# Editing a nanobody against a Gimesia fumaroli SMI1 / KNR4 family protein

The nanobody covers a mixed surface of helix, strand and loop on the SMI1 / KNR4 family protein from Gimesia fumaroli, where aromatic and aliphatic side chains lie among acidic ones.

Target sequence: MTPYYKSMQKSVTRLIEQLNQYQKDSSILEVKEEWLAEIENKYPRMPEDLKELYLTLGYGSIASSSYMIHIPTEPDEIYDEETAKGLEGILIVGDDFSGTCEAYNAKQGWLFGTIGSHGQFEEYGPEVPGLVHFLIDWFVEDK

Starting nanobody: QVQLVESGGGLVQPGRSLRLSCAASGYDISKMFVAWYRQAPGKQRELVASISEQMPPGYADSVKGRFTISRDNGKNTVYLQMNSLKPEDTAVYYCNVWGKGYWGQGTQVTVSS

Backbone model:
Amino acid sequence: MTPYYKSMQKSVTRLIEQLNQYQKDSSILEVKEEWLAEIENKYPRMPEDLKELYLTLGYGSIASSSYMIHIPTEPDEIYDEETAKGLEGILIVGDDFSGTCEAYNAKQGWLFGTIGSHGQFEEYGPEVPGLVHFLIDWFVEDK
Amino acid sequence: QVQLVESGGGLVQPGRSLRLSCAASGYDISKMFVAWYRQAPGKQRELVASISEQMPPGYADSVKGRFTISRDNGKNTVYLQMNSLKPEDTAVYYCNVWGKGYWGQGTQVTVSS
């Protein structure tokens, strides 16, 4: 019989290894499983690599506050009421401190994208399927 | 224009307490995701505590049990109660609303014997 557990996805392992070089310049807080479970109760089928990232790393600021990893956050906790209305069901997961955020459209297949300074969500293409892959690109030496 | 103003810093002896305030103007932060950061001389800015409407407060391990983040909806203000202060808590403390890029000017906390 094969083992009943599943190893962490290789992309998550790679990202964690990359982030180790910034450990002294990062400030990370713990994520509890119950927080993710509450979010997934409202928005089913949260991506597994995203859950693994949170439960292995946590959330917070990375590399001298060059990037912020959010717990999945409703727009009305971040944007004004008018802007948040246009983003219903889009959960913010990242912030580059410039007014641009990364997010998932949790009510439409957890499609990954960005919210620009104008408050509009735009999907990334399939080459950047989620926050883990986005962060690998962000923290790998500039491609 | 949105502004965040931190206050309540000062010079105190180890073991004492301070209460920091982050007051917002031009923007309602009463249900926003707000965090306190600190930056000591020669160090990087460090996330200390966060408050959210949907999740329990988060704390860095170095301050758990000593610091408490809270908010007062009527005053559009977020607080950081800092108890049992240690010299390593010496830093400029900033508050920030996540996703908006809003930072305050900071308030100095100095803990020395």
């Amino acid at each position: 019989m094969t083992p009943y557990y599943k190893s962490m996805q290789k992309s998550v392992t790679r990202l964690i290894e990359q982030l180790n070089q910034y450990q002294k310049d990062s400030s990370i807080l713990e994520v509890k499983e119950e927080w993710l479970a509450e979010i997934e109760n409202k928005y089913p089928r949260m991506p597994e690599d995203l859950k693994e990232l949170y439960l292995t790393l946590g959330y917070g600021s990375i590399a001298s506050s060059s990037y912020m990893i959010h717990i999945p956050t409703e727009p009305d906790e971040i944007y004004d009421e008018e802007t948040a209305k246009g983003l219903e069901g889009i959960l913010i997961v990242g912030d580059d401190f410039s007014g641009t955020c990364e997010a998932y459209n949790a009510k439409q297949g957890w499609l990954f994208g960005t919210i620009g300074s104008h408050g509009q969500f735009e999907e990334y293409g399939p080459e950047v399927p989620g926050l883990v892959h986005f962060l690998i690109d962000w923290f790998v030496e500039d491609k | 224009q949105v502004q965040l103003v931190e206050s309540g810093g000062g010079l105190v002896q180890p073991g004492r307490s301070l209460r920091l305030s982050c007051a917002a103007s031009g923007y309602d932060i009463s249900k926003m995701f707000v965090a306190w950061y600190r930056q000591a001389p020669g160090k990087q800015r460090e996330l200390v505590a966060s408050i959210s409407e949907q999740m329990p407060p988060g704390y860095a391990d170095s301050v758990k049990g000593r610091f408490t983040i809270s908010r007062d909806n009527g005053k559009n203000t977020v607080y950081l109660q800092m108890n049992s202060l240690k010299p390593e808590d010496t830093a400029v403390y900033y508050c920030n609303v996540w996703g908006k890029g809003y930072w305050g000017q900071g308030t100095q906390v100095t803990v020395s014997s």

Numbering runs sequentially along each chain and follows no antibody scheme. At the start, CDR1 meets target Glu77 and Ile78, CDR2 extends from Glu77 to the target's hydrophobic Trp35, Ile39 and Ile71, and CDR3 lies against target Met68, His70 and Asp95. All structures and outcomes here are computed predictions, with nothing measured. Each design is made from the best one so far, called the working design, and compared with it.

## M55I

M55I, in CDR2, is predicted to bind far better than the start and becomes the working design. The methionine lies against target Trp35, Ile39 and Ile71, whereas isoleucine keeps Trp35 and meets Tyr59 and His70. Binder Phe33 also gains contact with target Met68, though a hydrogen bond to target Tyr59 is lost. The stiffer, beta-branched side chain probably fits this aromatic patch more closely.

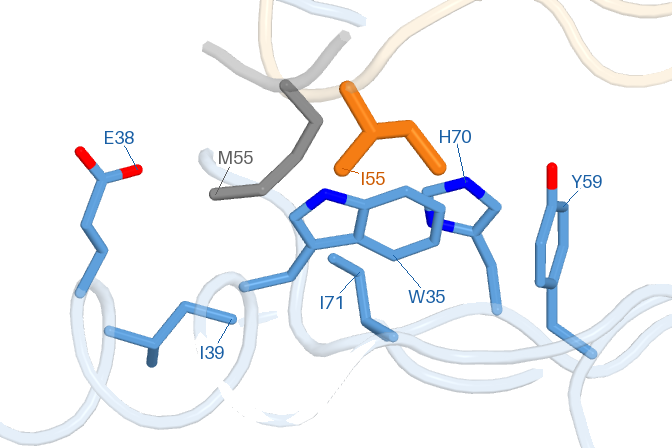
M55I near target Trp35, Tyr59 and His70, with the old side chain gray, the new one orange and target residues blue. These views use one predicted model apiece and draw its polar contacts as dashes; the text goes by what most predictions agree on, which may be fewer bonds.

## S52T

S52T, also in CDR2, scores below the working design and is set aside. Threonine hydrogen-bonds to target Glu77, which the serine by now only grazes. However, binder Gln54 loses its bond to target Thr73 and binder Ile55 leaves target His70, so the new bond may come at the expense of the loop's overall fit.

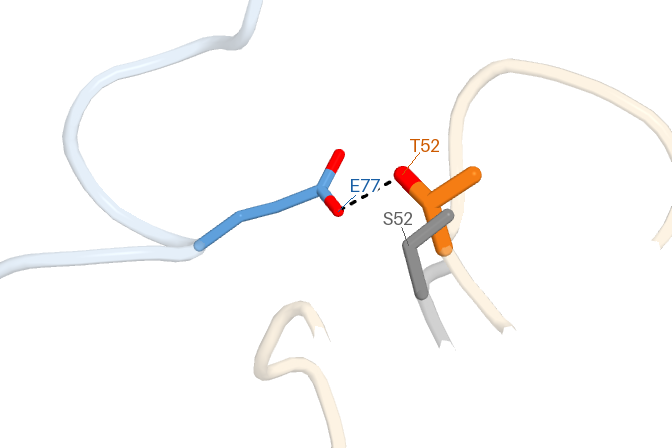
S52T beside target Glu77.

## G101F

G101F, in CDR3, gives a poorer predicted binder, and glycine stays. The ring rests on target Phe97, Ser98 and Gly99, a loop that glycine hardly reaches. Meanwhile binder Phe33 loses target Met68 and binder Tyr37 loses target Ser65 and Phe97, suggesting that the added bulk shifts the nanobody.

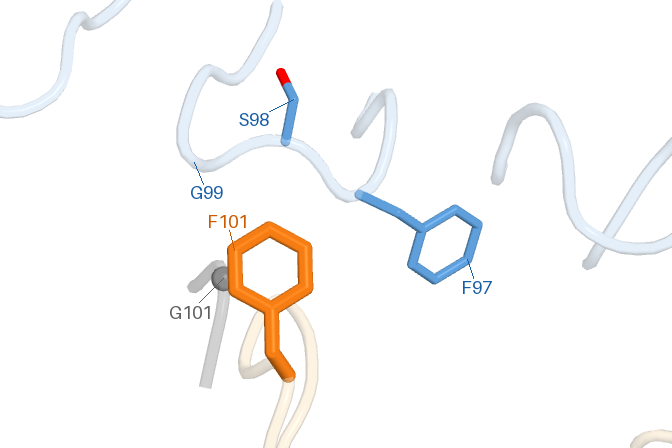
G101F with target Phe97, Ser98 and Gly99.

## K100R

The CDR3 edit K100R is expected to help and is carried forward. Arginine keeps the lysine's packing against target Ile78 and Tyr79 and adds a hydrogen bond to the Ile78 backbone. Its guanidinium group offers more ways to donate such a bond, which plausibly explains the gain.

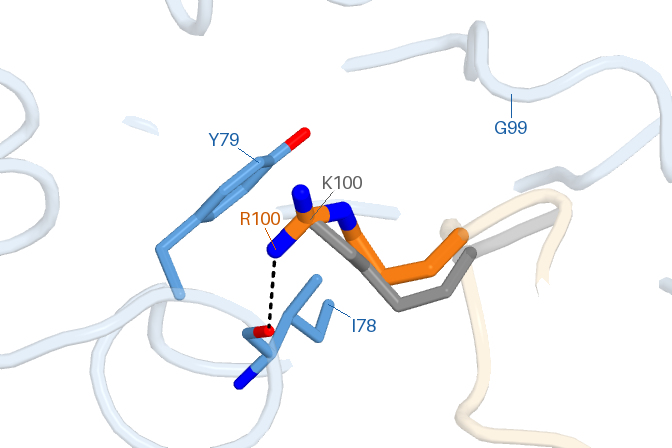
K100R alongside target Ile78 and Tyr79.

## I55V

I55V is predicted to bind worse, so isoleucine remains. Valine holds target Trp35 and Ile71 but gives up Tyr59 and His70. It has the same beta branch with one carbon fewer, and seems too short to span the patch.

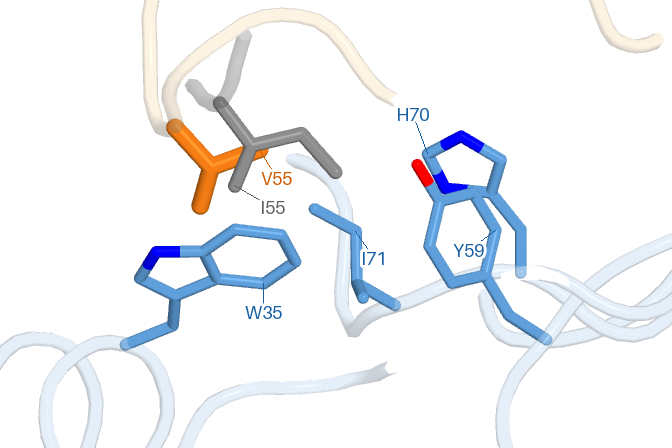
I55V among target Trp35, Tyr59, His70 and Ile71.

## R100E

R100E scores far below the working design and is dropped. Glutamate loses the arginine's contacts with target Ile78 and Tyr79 and only skims Asp95 and Phe97. Binder Tyr27 also loses its hydrogen bond to the target Ile78 backbone. A negative charge is probably unwelcome on such an acidic surface.

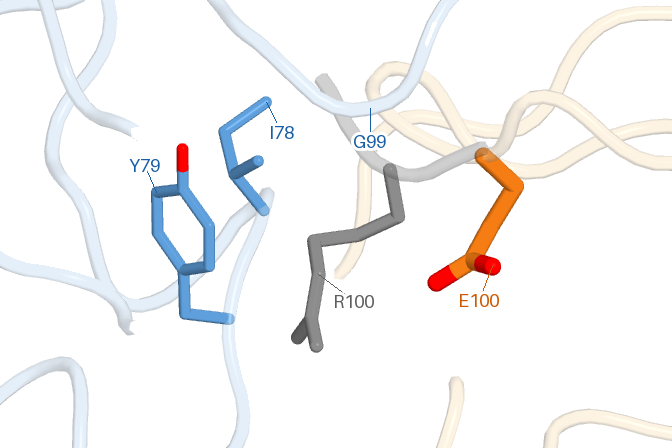
R100E with target Ile78, Tyr79 and Gly99.

## I55N/P56I/V97Y

I55N/P56I/V97Y makes a far poorer predicted binder and is not kept. In the working design, binder Ile55 and Pro56 both cover target Trp35, while binder Val97 in CDR3 is marginal to the interface. The variant cannot be placed reliably on the target, so its contacts are unknown. A polar asparagine on the hydrophobic patch is one suspect, but the three edits cannot be separated.

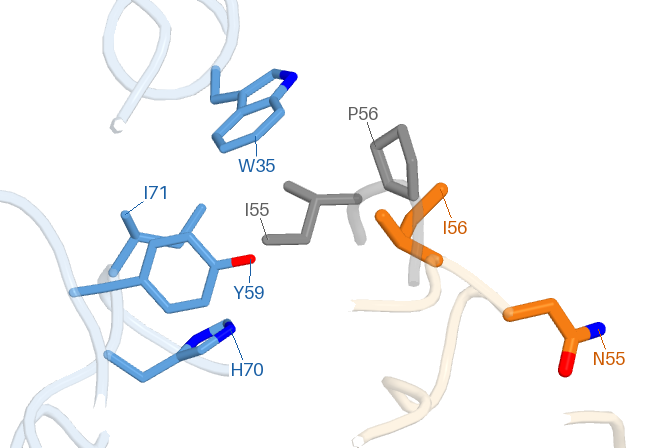
I55N and P56I, laid onto the earlier design's pose, near target Trp35, Tyr59, His70 and Ile71.

## M32K

M32K, in CDR1, is predicted to bind better and joins the working design. Lysine keeps the methionine's contacts with target Glu77 and Ile78 and extends to Asp76. A positive charge likely suits these acidic neighbours, although no salt bridge appears. Elsewhere, binder Arg45 gains a hydrogen bond to the target Ser65 backbone, and binder Arg100 loses its bond to target Ile78.

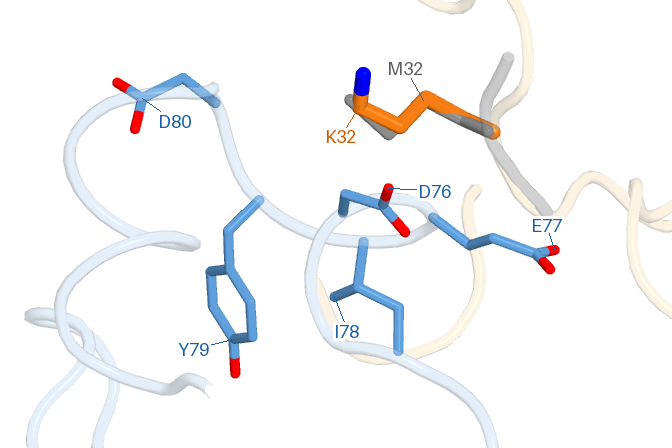
M32K beside target Asp76, Glu77 and Ile78.

## Y27F

The CDR1 edit Y27F is expected to hurt, and tyrosine is retained. Removing the hydroxyl removes the hydrogen bond to the target Ile78 backbone, and the remaining ring finds no stable contact. Binder Gln54 also loses its backbone bond to target Glu77. The tyrosine's value therefore seems to lie in its polar tip.

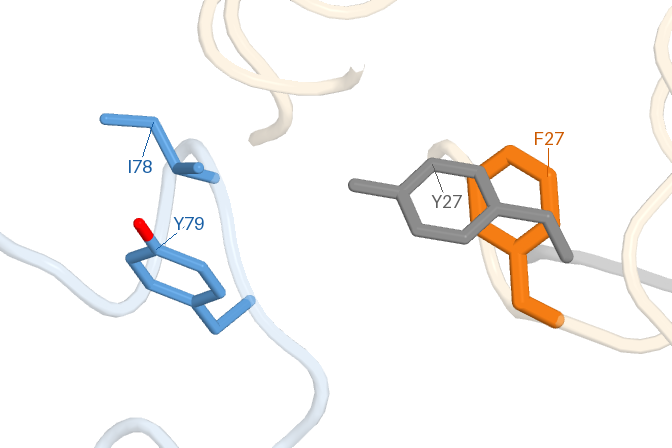
Y27F near target Ile78 and Tyr79.

## K32R/S52P/G58S

K32R/S52P/G58S, spanning CDR1 and CDR2, scores far below the working design and is discarded. Arginine bonds to the target Asp76 backbone but loses the lysine's packing on Asp76 and Ile78. Proline, like the serine before it, makes little contact, while the new Ser58 engages target Leu29 and Tyr59, which glycine scarcely meets. Binder Phe33 comes away from target Met68 and His70. Proline may distort CDR2, though no single edit can be blamed.

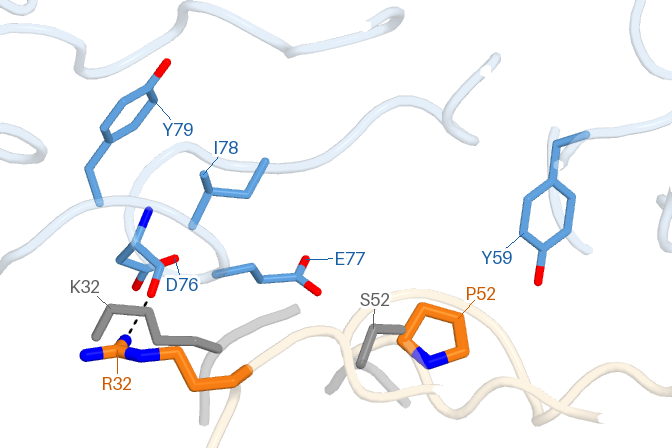
K32R and S52P with target Tyr59, Asp76, Glu77 and Ile78.

## G101Q

G101Q is predicted to bind worse, leaving the working design unchanged. Glutamine lies against target Ser98 and Gly99 and hydrogen-bonds to the Ser98 backbone, well beyond what glycine offers. The contacts do not explain the decline; perhaps CDR3 needs glycine's backbone freedom here.

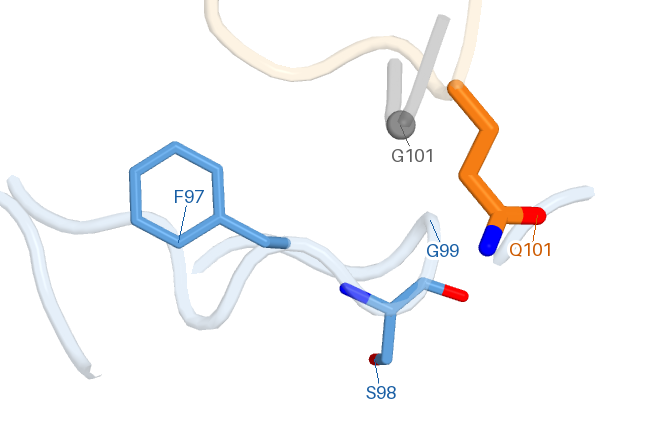
G101Q next to target Phe97, Ser98 and Gly99.

## Y59L/W98M/G99F

Y59L/W98M/G99F is a far poorer predicted binder and goes no further. Binder position 59, in CDR2, only brushes target Leu29 with either side chain. In CDR3, Trp98 covers a broad target area including Met68, His70, Ile78 and Ile92 through Asp95, of which methionine keeps just Met68. The new Phe99 takes over much of that area but lacks the glycine's backbone bond to target Asp95. This rearrangement may be costly, since binder Lys32, Phe33 and Ile55 all lose contacts too.

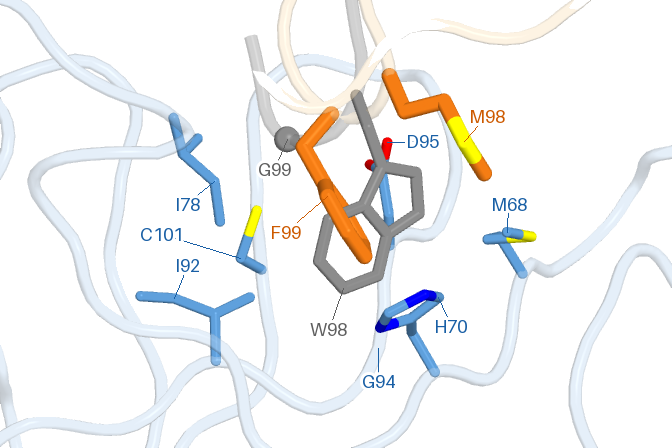
W98M and G99F among target Met68, His70, Ile78, Ile92 and Asp95.

## I55L

I55L scores far below the working design and is rejected. Leucine touches target Trp35 and Ile71 but misses the isoleucine's contacts with Tyr59 and His70. Because the two residues are isomers, the result points to shape, specifically where the side chain branches.

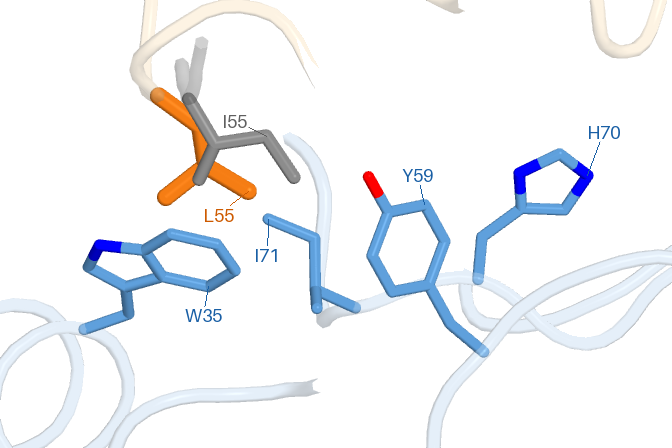
I55L with target Trp35, Tyr59, His70 and Ile71.

## I55G

I55G is expected to hurt greatly, and isoleucine again stays. Glycine loses target Tyr59 and His70 and keeps only a glancing contact with Trp35, presumably leaving the patch poorly covered. Binder Phe33 also moves from target Met68 and His70 to Ile71 and Thr73.

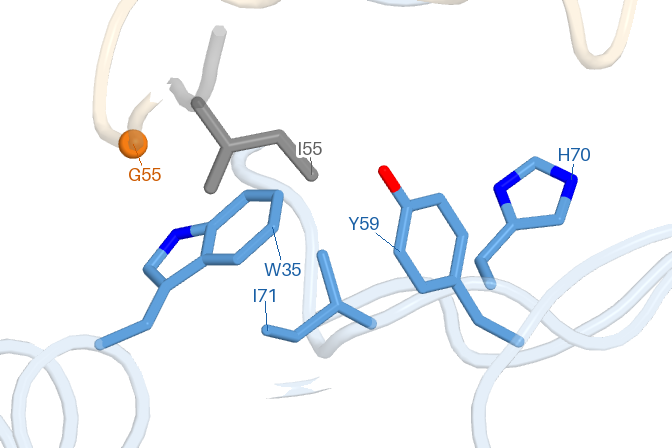
I55G near target Trp35, Tyr59, His70 and Ile71.

## G101K

G101K is predicted to bind far worse and is not adopted. Like glycine, lysine hardly engages the target loop around Phe97. Binder Phe33 loses target Met68 and His70, and binder Arg45 loses a bond to target Ser65. Positive charge alone is apparently not enough, even against an acidic target.

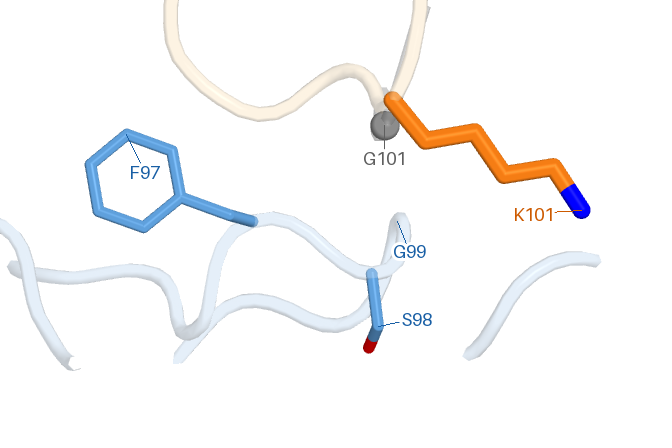
G101K beside target Phe97, Ser98 and Gly99.

## S52T/Q54L/W98V

S52T/Q54L/W98V scores above the working design and replaces it. In CDR2, threonine settles against target Ile71 and Thr73, where serine only grazed Glu77. Leucine trades the glutamine's hydrogen bonds to target Pro72, Thr73 and Glu77 for packing on Ile39 and Glu74. In CDR3, valine keeps only target Met68 and His70 from the tryptophan's footprint, while binder Phe33 picks up target Thr73 and Ile78.

The smaller valine may let its neighbours repack. S52T alone scored lower in an earlier design, so context probably matters, and the credit belongs to the combination.

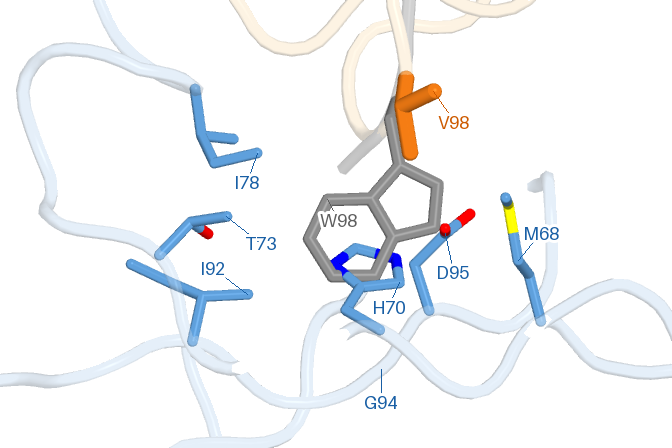
W98V with target Met68, His70, Thr73 and Ile78.

## The combined edits: M32K/S52T/Q54L/M55I/W98V/K100R

The best design overall carries M32K/S52T/Q54L/M55I/W98V/K100R. It is predicted to bind far better than the start, and its interface is modelled with confidence.

Final nanobody: QVQLVESGGGLVQPGRSLRLSCAASGYDISKKFVAWYRQAPGKQRELVASITELIPPGYADSVKGRFTISRDNGKNTVYLQMNSLKPEDTAVYYCNVVGRGYWGQGTQVTVSS

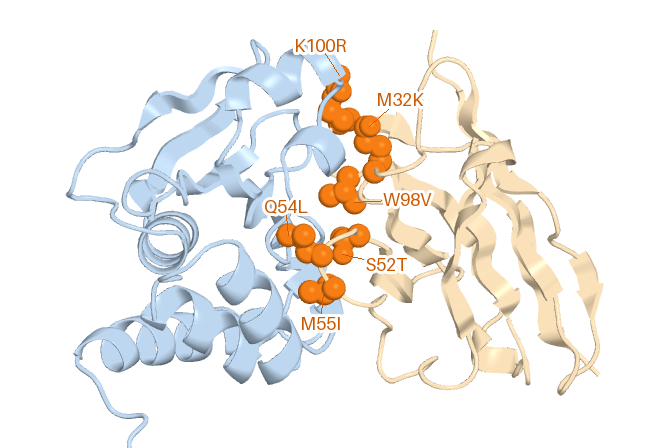
The whole final complex, with the target pale blue, the binder pale orange and side chains that differ from the start as orange spheres.

## What this target wants from a binder

On the target's Trp35 and Tyr59 patch, the predictions favor isoleucine at binder position 55, with Pro56 alongside. Both length and branching seem to matter, since methionine, valine, leucine and glycine all score lower.

Along target Asp76 to Tyr79, they favor hydrogen bonds to the backbone and well-placed positive charge, supplied by binder Tyr27, Lys32 and Arg100. Binder Phe33 bonds to the same stretch through its backbone and shares target Met68 and His70 with binder Val98. That valine, Thr52 and Leu54 are supported only as a set. The framework also takes part in the final model, with Leu47 against target Leu29 and Lys64 in a salt bridge with target Glu30.

The predictions argue against an acid at binder position 100, removing the hydroxyl at 27, or replacing Gly101 with a large side chain. They favor edits that suit the whole interface, because an added hydrogen bond or contact often fails to make a better predicted binder.